# Designing a minibinder for a BNR/Asp-box repeat protein

The target is a BNR/Asp-box repeat protein from Bacteroidales.

Target sequence: MPQLVTCGSEFLRINAQKNSIEYSSNGGRTWHNRFCMSSVGTFRDLLVMGADLFAATSKGLYWSRNGGATWVTRYNNSAVGEFQTLATDGAVLLAGTSKGLFASRNQGMTWERRR

Starting binder: SNRMTPAERTMLRNYIRNRRREFREMVRELLRNLREGGYSPEERRRKLAELLEEIEREREAIRELEEFLRESERD

All structures and binding outcomes here are computed predictions, not measurements.

## 1. M4I

Problem: Does M4I, in the binder's opening loop, sacrifice binding strength?

Solution: No, predicted strength is preserved. Methionine rests against target L101 and R114, while the shorter isoleucine only grazes them and L94. Close packing here seems dispensable. The starting design remains the parent.

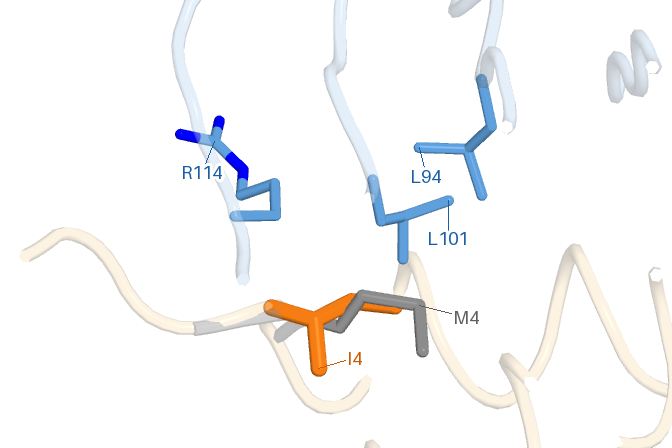
M4I near target L94, L101 and R114, with the old side chain gray, the new one orange and target residues blue. Here and below, any dashes link polar atoms that lie close in one sampled model; a bond that most other predictions lack is treated as absent in the text.

## 2. M4A, M11F, K47R, E71A

Problem: Are M4A, M11F, K47R and E71A tolerated together?

Solution: No, predicted affinity collapses, and the variant is dropped. The parent's M4 packs against target L101 and R114, M11 against T88, D89 and L94, and E71 pairs with R115; K47 brushes R29. Without a reliable model of the new complex, no single mutation can be blamed.

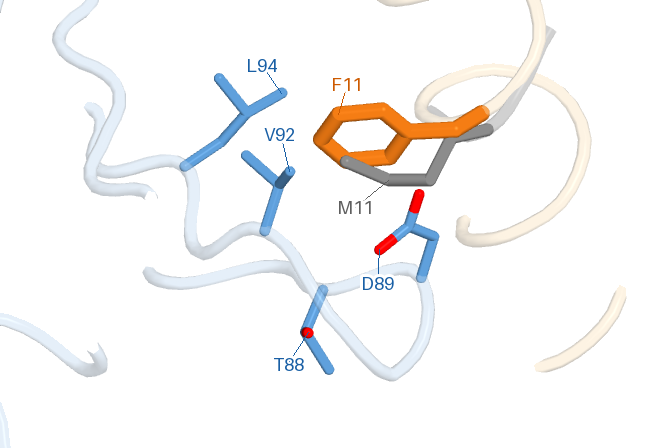
M11F beside target T88, D89, V92 and L94.

## 3. M26I

Problem: What's the predicted effect of M26I on binding?

Solution: Positive. Both side chains reach from helix 1 to target L4, V5 and F11, so the contacts alone don't explain the gain. The stiffer, branched isoleucine may fit this hydrophobic patch better. This variant becomes the parent.

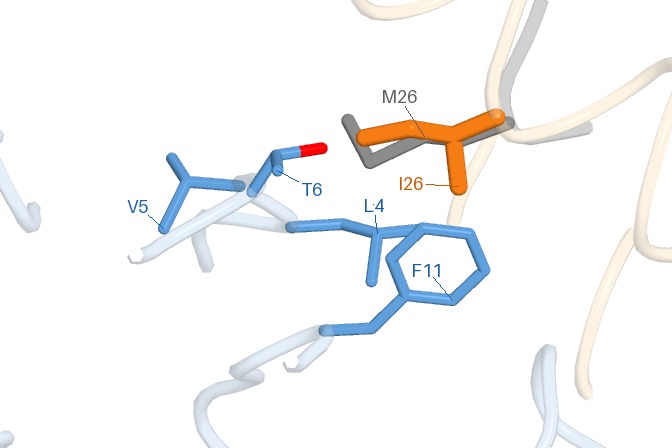
M26I against target L4, V5, T6 and F11.

## 4. D75E

Problem: Does D75E cost binding strength?

Solution: No, modelled strength holds. Neither acid keeps a lasting target contact from the binder's tail, so the extra length probably matters little. The parent stays.

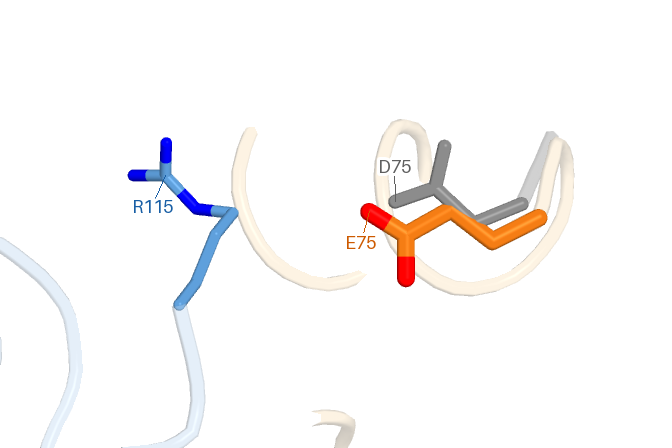
D75E near target R115.

## 5. Y15R

Problem: Is Y15R tolerated without loss of affinity?

Solution: No, predicted affinity falls sharply, and the mutation is discarded. Tyrosine lays its ring against target L47 and A87, a nonpolar surface likely ill-suited to charged arginine. The variant yields no dependable binding pose.

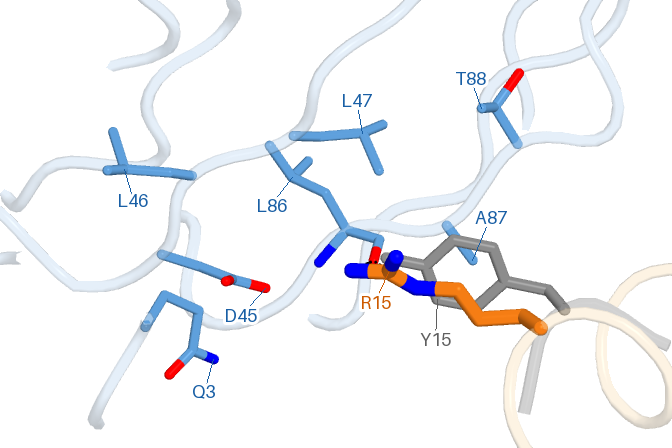
Y15R among target residues including D45, L47 and A87.

## 6. R3P, M4L

Problem: How do R3P and M4L affect predicted binding?

Solution: Neutral. Position 3 only skims target R114 either way. Leucine keeps methionine's contacts and adds target L94, while binder R19 loses its hydrogen bond to target Q3. The shifts may cancel, and the parent is unchanged.

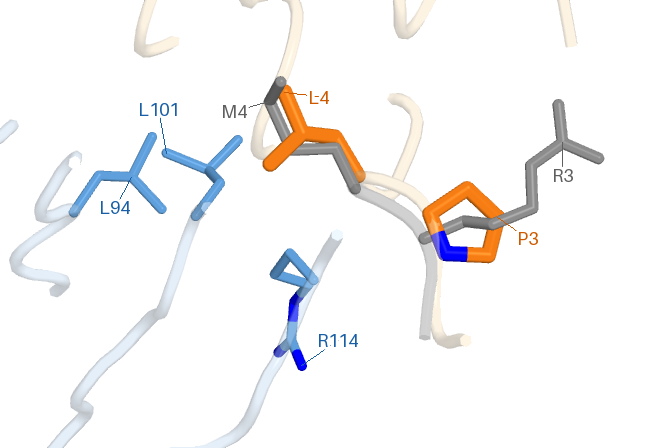
R3P and M4L near target L94, L101 and R114.

## 7. Y15H, I26M

Problem: Do Y15H and I26M sacrifice binding strength?

Solution: Yes, predicted strength drops steeply, so neither is kept. Histidine retains target A87 and hydrogen-bonds to the T88 backbone, but loses L47. Methionine keeps isoleucine's partners. Since M26 alone makes a smaller difference, the lost tyrosine probably contributes.

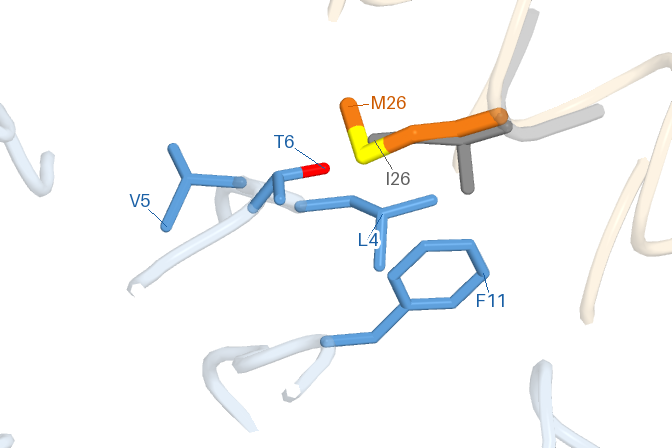
I26M against target L4, V5, T6 and F11.

## 8. E8D, E50M

Problem: Can the binder tolerate E8D with E50M?

Solution: No, computed affinity is lost, and the parent stands. Binder E8 forms salt bridges with target R105 and R114, but the shorter aspartate reaches only R114. Uncharged M50 gives up the bridge to target R13. Either loss could matter.

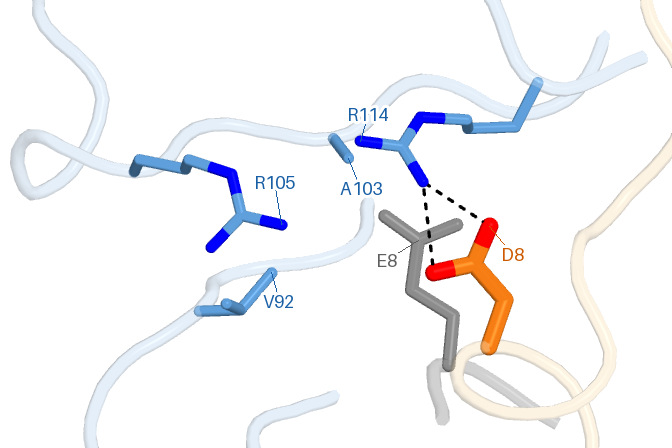
E8D beside target R105 and R114.

## 9. K47A

Problem: What's the predicted effect of K47A, in helix 2?

Solution: Neutral. Lysine hydrogen-bonds to the backbone of target R29, and alanine makes no stable contact. That bond seems expendable, but with nothing gained the parent keeps K47.

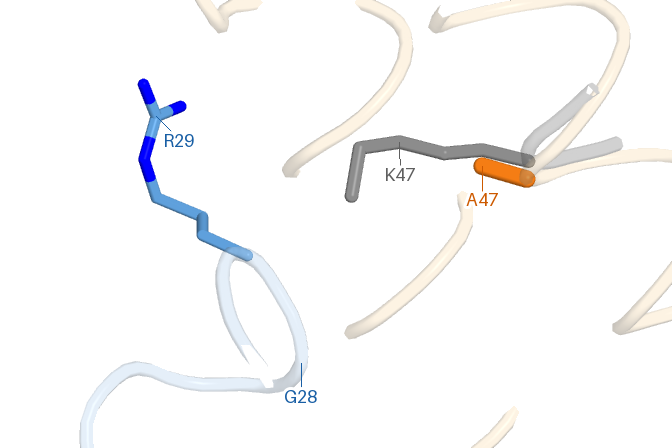
K47A near target G28 and R29.

## 10. E22W, E64D

Problem: Do E22W and E64D give up binding strength?

Solution: Yes, a great deal in the prediction, and both are rejected. Binder E22 hydrogen-bonds to the side chain and backbone of target T6, and E64 leans on T85. Bulky tryptophan is unlikely to reproduce those bonds, though the variant's uncertain pose leaves the cause open.

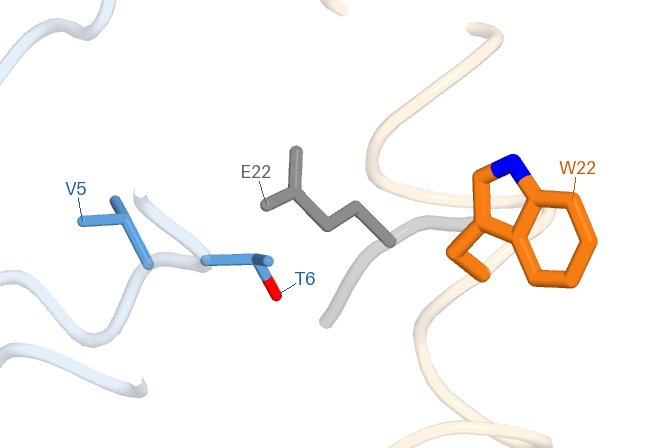
E22W by target V5 and T6, with the variant laid onto the parent's pose.

## 11. E64M

Problem: Is E64M tolerated without loss of affinity?

Solution: Yes, with predicted affinity unchanged. Methionine keeps glutamate's packing against target T85 and adds Q84, suggesting that charge is unnecessary here. The parent carries on.

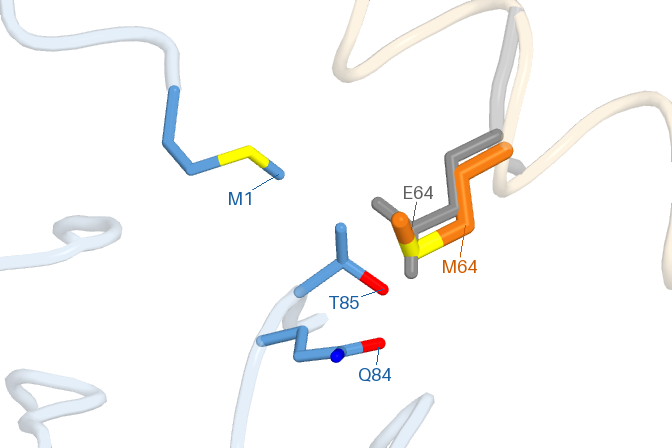
E64M near target M1, Q84 and T85.

## 12. E8K, L65F

Problem: What do E8K and L65F do to predicted binding?

Solution: The effect is strongly negative, and neither carries forward. Lysine puts a positive charge where E8 pairs with target R105 and R114, while phenylalanine enlarges a residue that just brushes T85 and L86. Repulsion is plausible, but no trustworthy pose emerges to support it.

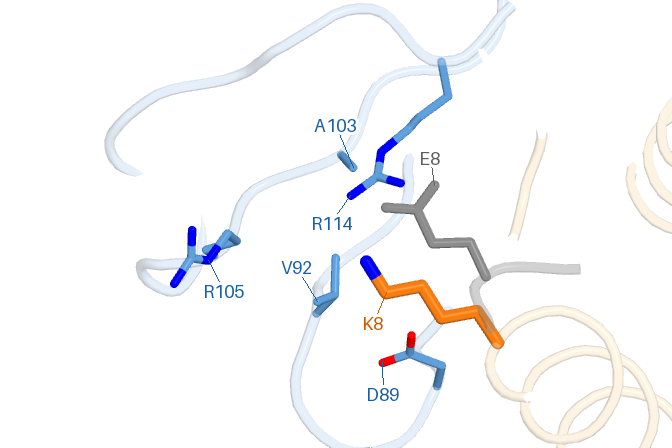
E8K near target D89, R105 and R114.

## 13. E50Q, E54R, R57I, E64T

Problem: Do E50Q, E54R, R57I and E64T sacrifice binding strength?

Solution: Yes, modelled strength declines, so the parent stays. Q50 loses the salt bridge to target R13, and R54 brings a like charge beside that arginine, despite hydrogen-bonding to the I14 backbone. I57 adds target M1 to its P2 contact, and T64 keeps T85. The charge changes around R13 are the likeliest cause.

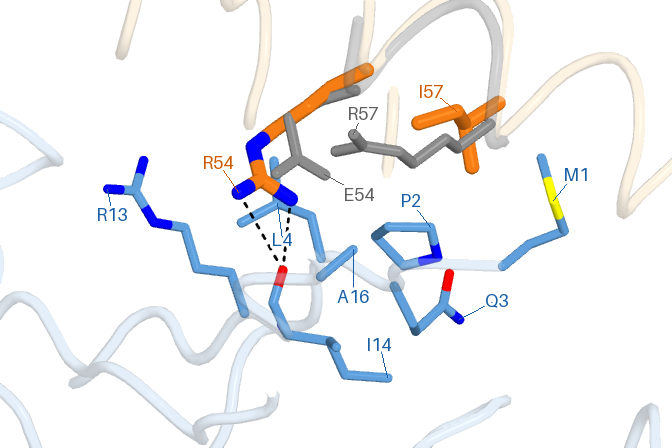
E54R and R57I near target M1, P2, R13 and I14.

## 14. E8D, R57L

Problem: Is E8D tolerated alongside R57L?

Solution: No, predicted affinity falls, and the pair is set aside. Aspartate again holds target R114 but misses R105, while position 57 shifts from target P2 to M1. Two losses sharing E8D suggest that glutamate's reach matters, though neither isolates it.

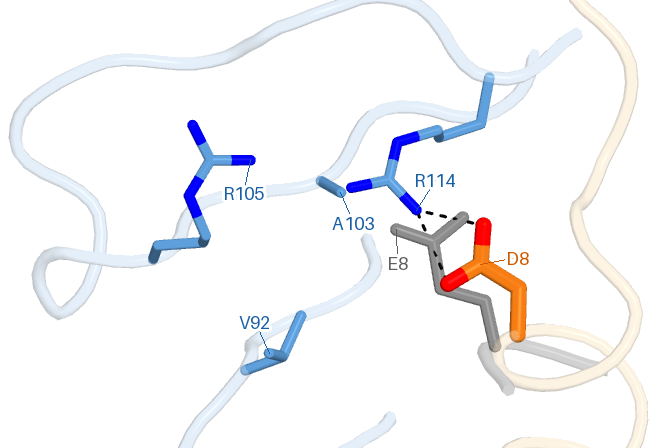
E8D with target V92, A103, R105 and R114.

## 15. M11L, E25R

Problem: What's the predicted effect of M11L with E25R?

Solution: Positive. Leucine keeps methionine's contacts with target T88, D89, V92 and L94 and adds A87. Arginine hydrogen-bonds to target T6, where glutamate had no lasting partner. Either the fuller packing or the new bond could help, and both join the parent.

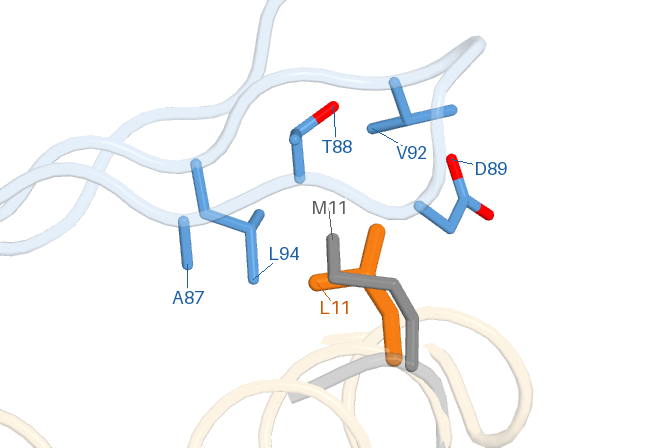
M11L against target A87, T88, D89, V92 and L94.

## 16. N2D, E29I, E42A, F68I

Problem: Do N2D, E29I, E42A and F68I cost binding strength?

Solution: No, predicted strength improves, and all four enter the parent. I29 offers target F11 a nonpolar partner in place of an acid, and adds G27. I68 keeps target L101 but releases G96 and G100. Position 2 still grazes target R113 to R115, and position 42 stays clear. I29 is a plausible contributor, but the credit can't be divided.

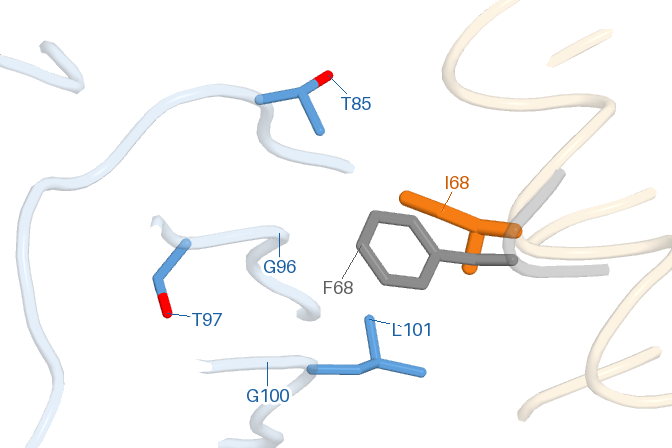
F68I near target G96, G100 and L101.

## 17. K47D, E54N

Problem: Are K47D and E54N tolerated without loss of affinity?

Solution: No, computed affinity is lost, and the parent is retained. D47 drops the bond to target R29, but so does the neutral K47A. N54 removes a negative charge lying loosely near target R13, and binder L30 slips off target F11. Those changes may matter more.

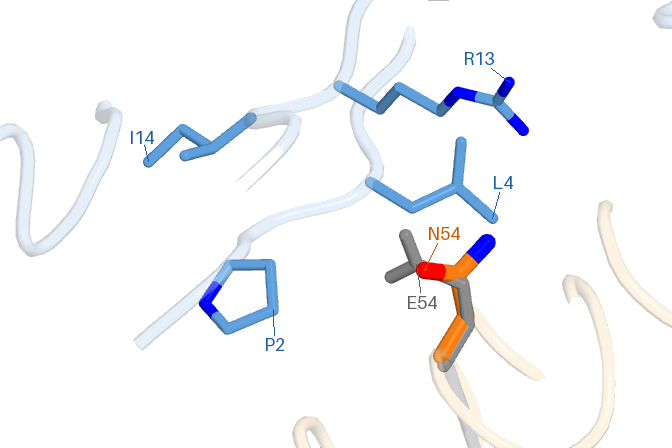
E54N near target P2, L4, R13 and I14.

## 18. E8K, L12F, I26A, I68M

Problem: What's the predicted effect of E8K, L12F, I26A and I68M together?

Solution: Strongly negative, so none is kept. K8 trades target R114 for a salt bridge with D89, and little A26 loses L4 and V5. F12 spreads over target A87 and T88, apparently displacing binder L11, while M68 adds target T85 and G96. The new contacts seem unable to repay the lost ones.

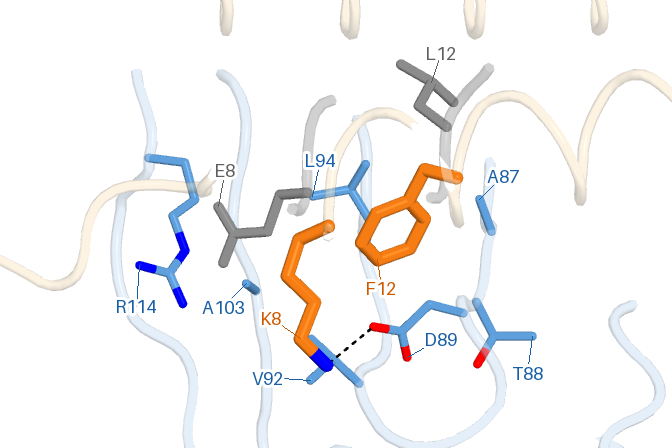
L12F and E8K near target A87, T88, D89, L94 and R114.

## What this target wants

The best design is variant 16, predicted to bind far better than the start. It carries N2D, M11L, E25R, M26I, E29I, E42A and F68I.

Final binder: SDRMTPAERTLLRNYIRNRRREFRRIVRILLRNLREGGYSPAERRRKLAELLEEIEREREAIRELEEILRESERD

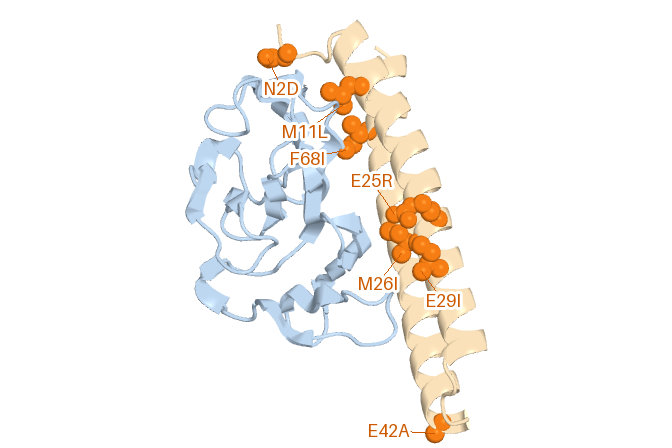
The final complex, with the target pale blue, the binder pale orange and side chains changed from the start as orange spheres.

The predictions favor a helix 1 that covers two hydrophobic patches. Binder L11 and Y15 cover the one spanning target L47, A87, V92 and L94, with tyrosine preferred at 15. Binder F23, I26, I29 and L30 cover target L4, V5 and F11, with isoleucine beating methionine at 26.

Around these patches, the favored designs keep long acids at binder positions 8 and 50, facing target R114 and R13. Binder E22 and R25 hydrogen-bond to target T6, while R19 pairs with D45. Binder positions 4, 47, 64 and 75 each accept some substitution.

The predictions argue against arginine or histidine at binder position 15. From combined mutations, they also caution against shortening or reversing the charge of E8, removing the acids near target R13, adding bulk at 22 and shrinking 26.